A nanobody against the WbuC cupin protein of Piscirickettsia

An aspartate on a β-strand stood out at the binding site of this target, the cupin fold metalloprotein WbuC cupin domain-containing protein from Piscirickettsia. Its charge contrasted with a largely hydrophobic helix face nearby. All structures and binding effects described here came from computational prediction, not from laboratory measurement.

Target sequence, possibly one domain of the protein: MNTVIDQDLLYTLSAQAAALPRKRTHLNFHTDSHAQCHRLLIAIEPGSYVRPHYHADHEKDETLLILKGHLGLLYFDKSGTVTDTFILNPNNIIGTTIPHGQLHSVIALTPGTVFFESKAGPYHPPQPHEIAHFAPAENTPEADSYLQALSQLFDNQHLA

Starting nanobody: QVQLQESGGGLVQAGGSLRLSCTTSGFTYGMVLLSWFRQAPGEEREFVGEIRWSTGRTRYADSVKGRFTISRDNAKNTFYLQMNSLKTEDTAVYYCARGGYAYVGGSFKSVYDPWGQGTQVTVSS

The two are predicted to dock like this:
């Protein structure tokens, strides 16, 4: 098990993410999905689509800390309206906690984006009600168009 | 459920100042673009300005730049519109609204929902 998070590890994860069709990968520090404390790194590249979702479990607030790059975080209401956006980067908004019940997605705004994530375990697969049906499924042409539209919300965010 | 309530309207002399409040309730984290609009008699609602709750960044319509300032007080869940150097053409019902972006026709567009009930501002000469 790696005990050090260093620049070589981050570059390795970003290279692995870039080589995958879904353009993201992760490194778990917890033993398995039954662990009570999940801690992981996520490497994500531009073009990776994370379908909007939430965690219904009151114990599964998520804390994100950006380590490298720029991560666009989006919040949605139940109708699919984007209600807020954040740009996470190591020199500005470094992190946030996403409350349970909050519909959200993340996008990489720059190549080589890596963040740390922590939340309570154990892992349970998303329930149908936890997945945003207003948003397209992964690996569809609609998802490509939707991701492009989400990305454009950040093009004018330098002041907002 | 998000709810908005304006207050602070009234009658003021031209050149005077007035501060409007928008008290908010039912917000969850990650809210909000909060916008001020106004509607003069016989006119459509006109954008005045907005503030992003997460960052405190503001922008304003050209007609009010330098005269109006939007601020927030997170402890009171309240947003303010400070109106200085008021002119008779500022006479209107002022509304606050929650802003967002809805996916329509392949792109995200600004939408506003809910709205407050409005507060009357009358600027006398």

Residues are numbered sequentially along each chain, not by an antibody scheme. The aspartate, target D84, initially formed a salt bridge with binder R52 and a hydrogen bond with binder S54, both in CDR2. In CDR3, Y101 paired its backbone with target V82, while Y103 and F108 lay against the helix bearing target Y146 and A149. Each variant was made from the best design so far, called the template.

Variant 1. G30Q replaced a CDR1 glycine that grazed target T83 and D84, and Y103V replaced a CDR3 ring resting on target Y146 and A149. The bottom line was poorer predicted binding, and the template stayed. Q30 found no lasting contact, and V103 met target Y146 and L150. The pose shifted, separating binder S54 from target D84 and F86, and binder F108 from target V82. The smaller valine may have reseated CDR3, although neither mutation was tested alone.

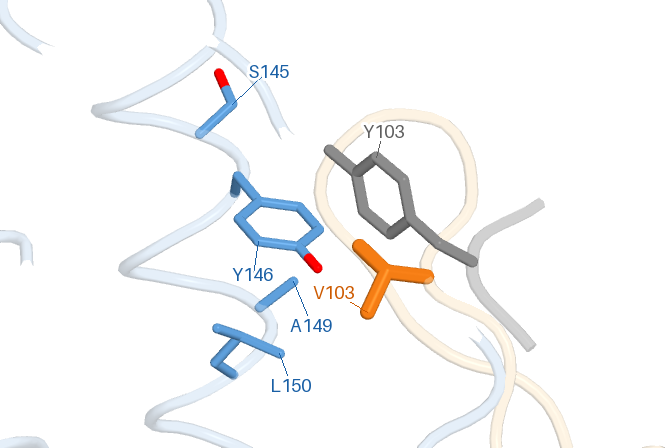
Y103V beside target Y146, A149 and L150, with the old side chain gray, the new one orange and target residues blue. The close-ups each come from a single predicted structure, whose polar contacts are dashed; the text follows the consensus of the predictions, so the two can differ.

Variant 2. G30V put a branched side chain on the same glycine, at the fringe of target T83 and D84. Computed against the template, the outcome was flat for binding, and the mutation was dropped. V30 only brushed those residues and target Q102, probably burying too little surface to matter.

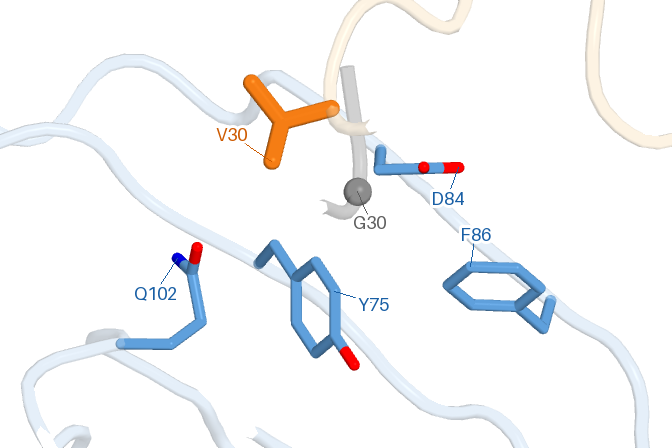
G30V near target Y75, D84, F86 and Q102.

Variant 3. T55Y changed a CDR2 threonine without a consistent partner, and G106Y a CDR3 glycine that skimmed target A149. In terms of predicted binding, the pair was on par with the template and was not kept. Y55 lay against target F86 and I87 and hydrogen-bonded to the I87 backbone, while Y106 stayed peripheral. The salt bridge from binder R98 to target D77 disappeared, perhaps offsetting the gain.

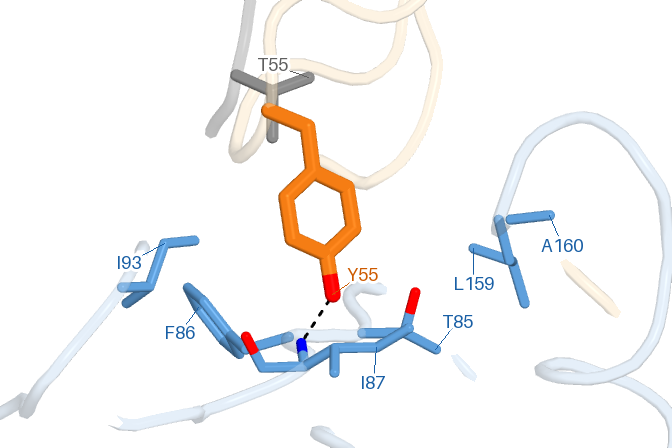
T55Y near target F86 and I87.

Variant 4. G30R and S54R placed arginines at the peripheral CDR1 glycine and at the CDR2 serine that bonded to target D84 and touched F86. The modelled binder was neither tighter nor looser, so the template stood. R54 formed a salt bridge with target D84 and kept F86, while R30 found no stable partner. Trading one polar bond for another may have gained little, since charged groups are costly to strip of water.

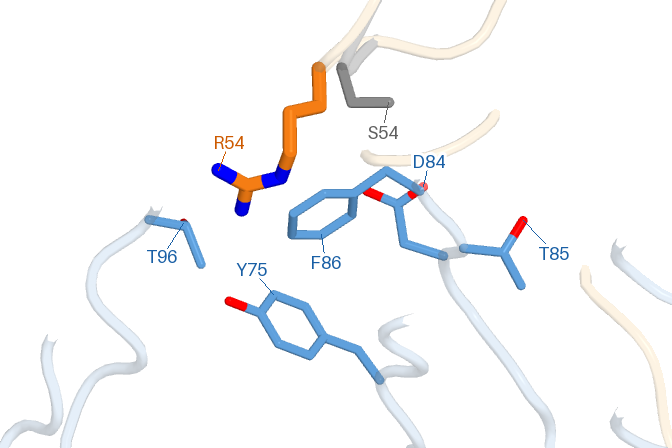
S54R beside target D84 and F86.

Variant 5. R52Y removed the CDR2 arginine paired with target D84, and G100K replaced a CDR3 glycine in faint contact with target T81 and V82. The predicted call was better, and this became the template. Y52 lay against target N156 and Q157, and K100 against target T81 and T83. Binder S54, T55 and R57 also engaged the N156–Q157 stretch, while the binder-to-target links S54–D84, R98–D77 and Y103–A149 were lost. A new CDR2 foothold at the helix end and the lysine's long aliphatic stem could both have helped.

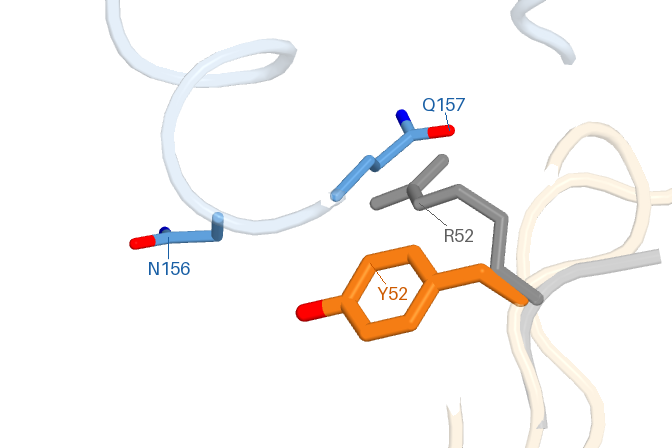
R52Y beside target N156 and Q157, with the old binder laid onto the new pose.

Variant 6. G106M and F108D both altered CDR3, where the glycine hardly reached target A149 and the phenylalanine nestled among target V82, Y146, A149, L150 and L153. The bottom line was far poorer predicted binding, and both were discarded. No reliable pose emerged, so new contacts could not be assigned. Putting a carboxylate into a hydrophobic patch was the likeliest cause, though the methionine's share was unknown.

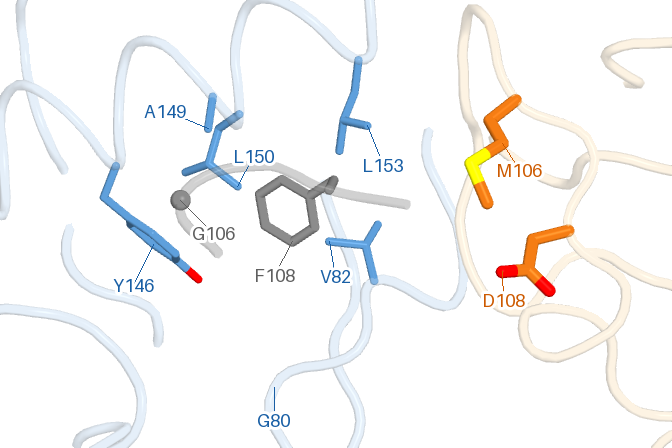
F108D and G106M laid onto the earlier design's pose, near target V82, Y146, A149, L150 and L153.

Variant 7. V32T introduced a hydroxyl at a CDR1 valine that rested on target T83 and D84. The computed outcome was flat for binding, leaving the template unchanged. T32 hydrogen-bonded to target D84, but binder S54 lost its bond to target Q157. The gains and losses from this similarly sized side chain plausibly cancelled.

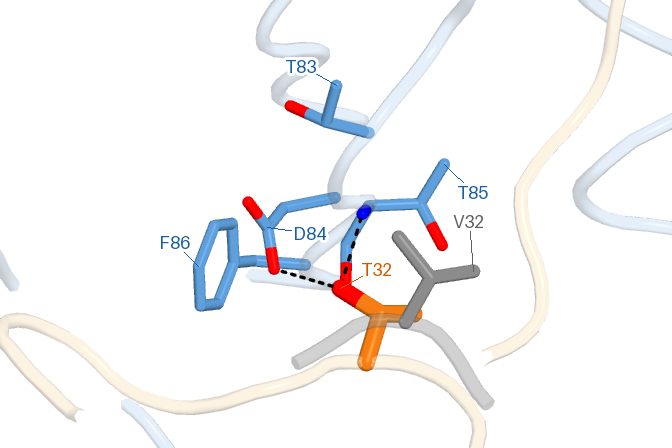
V32T beside target T83, D84 and T85.

Variant 8. Y101A removed the ring from a CDR3 residue that paired backbones with target V82 and touched L153. In terms of predicted binding, the variant was superior and became the template. A101 kept both interactions, suggesting that the ring was dispensable and that its removal let the loops settle differently. Binder V32, S54 and R59 gained contact with target V82, I87 and H158, respectively, while binder S54 and T55 let go of target Q157.

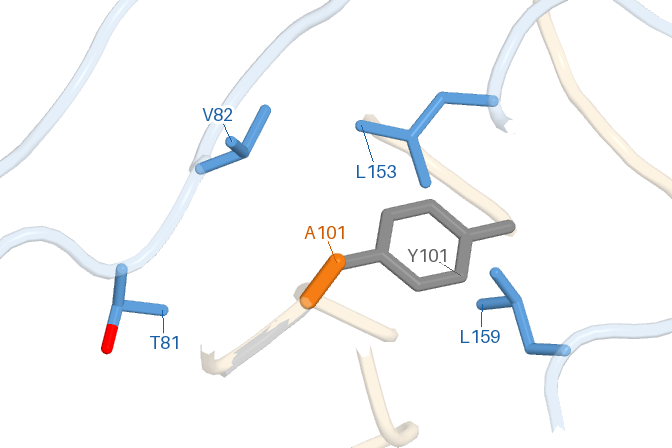
Y101A beside target V82 and L153.

Variant 9. M31R changed a CDR1 methionine that skirted target T83, D84 and T85, and S54T changed the CDR2 serine now resting on target I87 and F154. The pair was expected to make a looser binder and was set aside. R31 remained marginal, and T54 only grazed target T85 and F86. The added methyl may have fitted poorly where serine had sat, but the arginine could also have contributed.

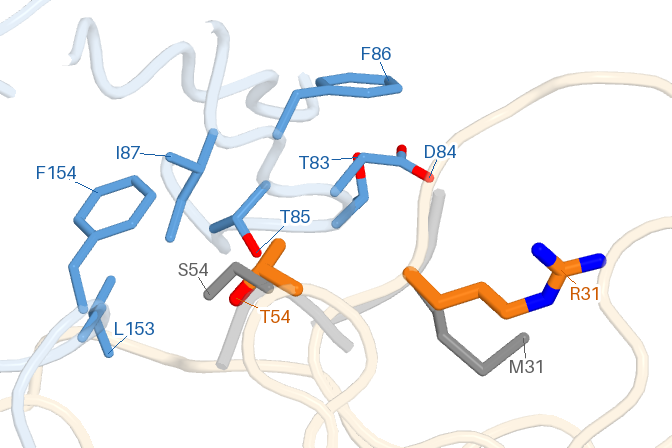
S54T and M31R near target T83 through I87 and F154.

Variant 10. V32H put an imidazole in place of the CDR1 valine lying against target V82, T83 and D84. The computed call was better, making this the template. H32 paired its backbone with target T83, lay against D84 and T85, and hydrogen-bonded to T85. Binder M31 gained a backbone bond to target D84 and binder W53 reached target F86, although some contacts went, including binder G30's backbone bond to target T85. A flat, polar ring probably suited this polar strand by offering both packing and hydrogen bonding.

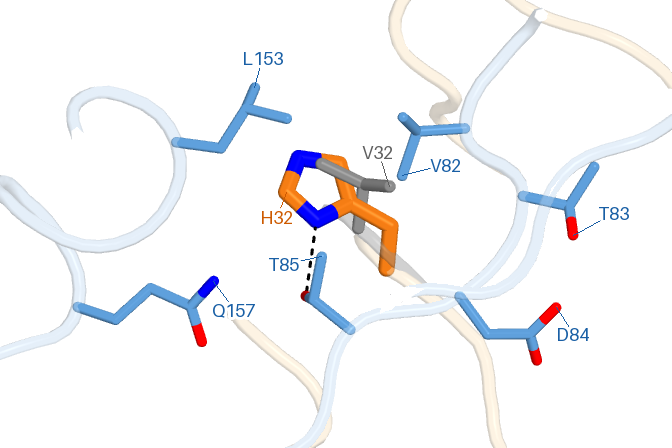
V32H beside target V82, T83, D84 and T85.

Variant 11. Y103R exchanged the CDR3 tyrosine on target Y146 and A149 for a flexible cation. The bottom line was much poorer predicted binding, and the template was retained. R103 kept only target Y146, the pose moved, and binder H32 and W53 lost their packing against target D84 and F86, respectively. The tyrosine's fit on the helix apparently helped hold the other loops in place.

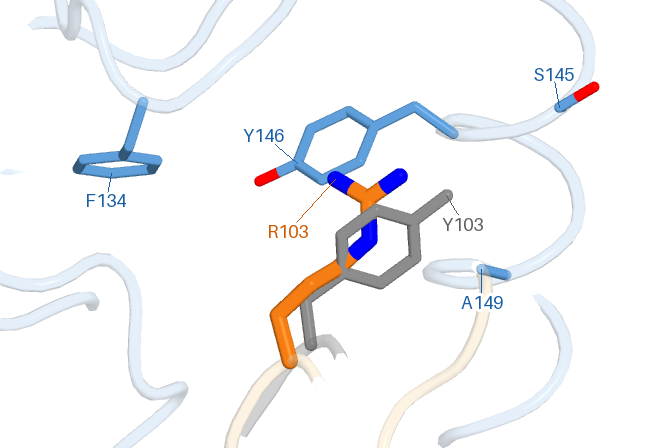
Y103R beside target S145, Y146 and A149.

Variant 12. Y52I replaced the CDR2 ring spanning target N156 and Q157. Computed against the template, the outcome was negative for binding, so tyrosine stayed. I52 reached only N156. Despite new packing elsewhere, binder M31 and S54 lost hydrogen bonds to target D84 and I87, respectively. The shorter, branched side chain probably covered the helix end less well.

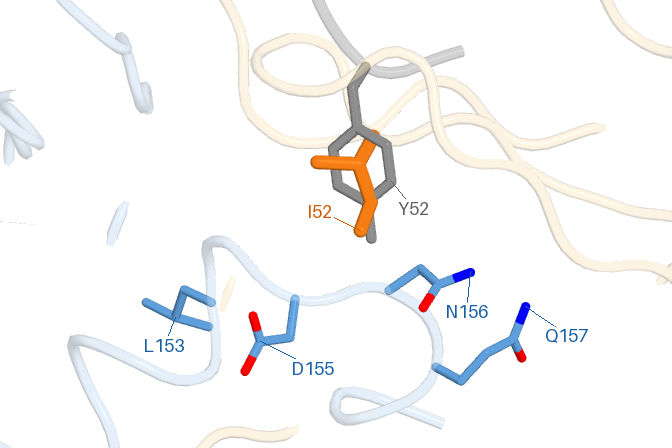
Y52I near target L153, N156 and Q157.

Variant 13. G30H changed the CDR1 glycine, now just within reach of target D84 and F86, and Y52L changed the tyrosine on target N156 and Q157. In terms of modelled binding, the pair was level with the template and was not adopted. H30 hydrogen-bonded to target D84 and lay against it and F86, while L52 met target F154 and N156. Binder T55 lost its hold on target Q157. Either leucine was an adequate substitute or the histidine compensated for it.

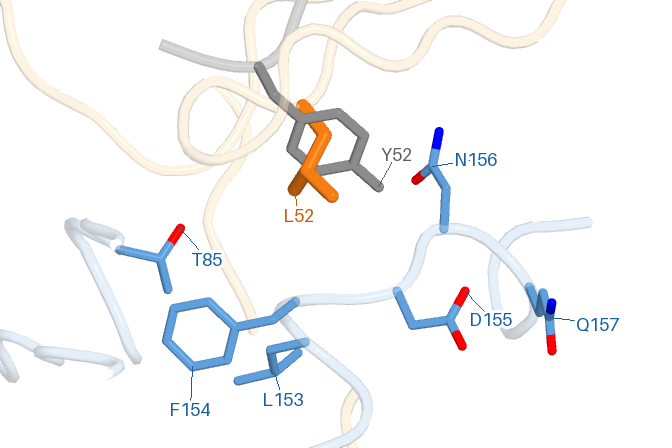
Y52L near target F154, N156 and Q157.

Variant 14. Y52N put a small amide in place of the same ring on target N156 and Q157. It was predicted to make a looser binder and was not retained. N52 touched target N156 and bonded to the L153 backbone, but the pose shifted. Binder H32 lost its backbone pairing with target T83, and binder W53 left target F86. The new hydrogen bond seemingly could not replace the ring's broad surface.

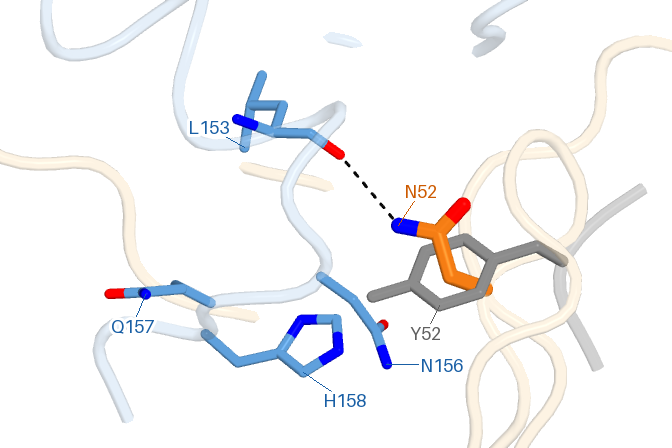
Y52N near target L153, N156, Q157 and H158.

Variant 15. H32L replaced the CDR1 histidine engaged with target T83, D84 and T85. The predicted call was worse, and histidine stayed. L32 preserved only the backbone bond to T83, while binder W53 and S54 lost their links to target F86 and I87, respectively. Hydrophobic bulk alone appeared insufficient here, consistent with a role for the imidazole's shape and polarity.

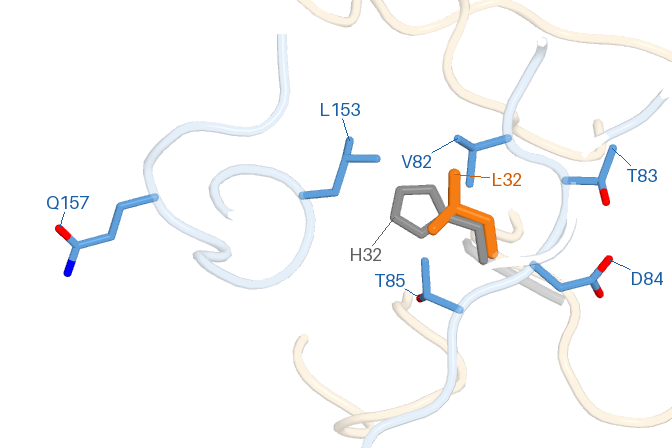
H32L beside target T83, D84 and T85.

Variant 16. M31L altered the CDR1 residue whose backbone bonded to target D84, and Y52R restored the original arginine in place of the ring on target N156 and Q157. The bottom line was far poorer computed binding, and neither was kept. L31 merely brushed the strand, and R52 bonded to the target L153 backbone without regaining its salt bridge. Binder W53, S54 and T55 all lost interactions, suggesting that CDR2 was unsettled, though the two mutations' effects could not be separated.

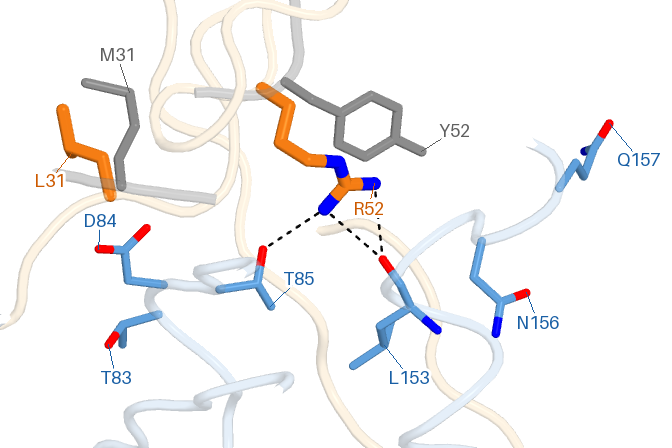
Y52R and M31L near target T83, D84, T85, L153, N156 and Q157.

The best design overall was variant 10, carrying V32H, R52Y, G100K and Y101A. It was predicted to bind far better than the starting nanobody, with a confidently modelled interface.

Final sequence: QVQLQESGGGLVQAGGSLRLSCTTSGFTYGMHLLSWFRQAPGEEREFVGEIYWSTGRTRYADSVKGRFTISRDNAKNTFYLQMNSLKTEDTAVYYCARGKAAYVGGSFKSVYDPWGQGTQVTVSS

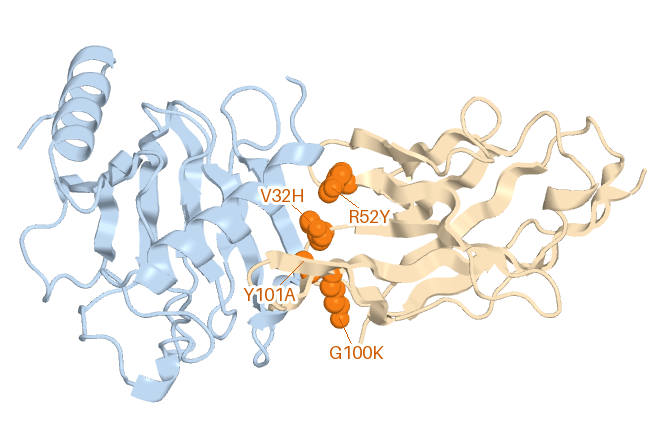
The final complex, with the target pale blue, the binder pale orange and side chains that differ from the start as orange spheres.

The predictions favored a binder that held three parts of this target together. On the hydrophobic patch, they favored aromatic residues in CDR3, with F108 among target V82, Y146, A149, L150 and L153, and Y103 against target Y146 and A149. Along the target strand from T81 to I87, they favored backbone pairing through a small alanine at binder position 101 and a histidine at 32, whose ring could both pack and hydrogen-bond. Binder K100 and R98 accompanied these, the latter forming the final salt bridge with target D84. At the helix end, they favored tyrosine at binder position 52 against target N156 and Q157; leucine matched it only alongside G30H.

The predictions disfavored arginine at binder position 103, leucine at 32, and isoleucine or asparagine at 52. They also disfavored the pairs containing F108D, Y103V, S54T or Y52R, although individual blame there remained uncertain. Added bulk at binder positions 30, 55 and 106 brought no net predicted gain in the combinations tried.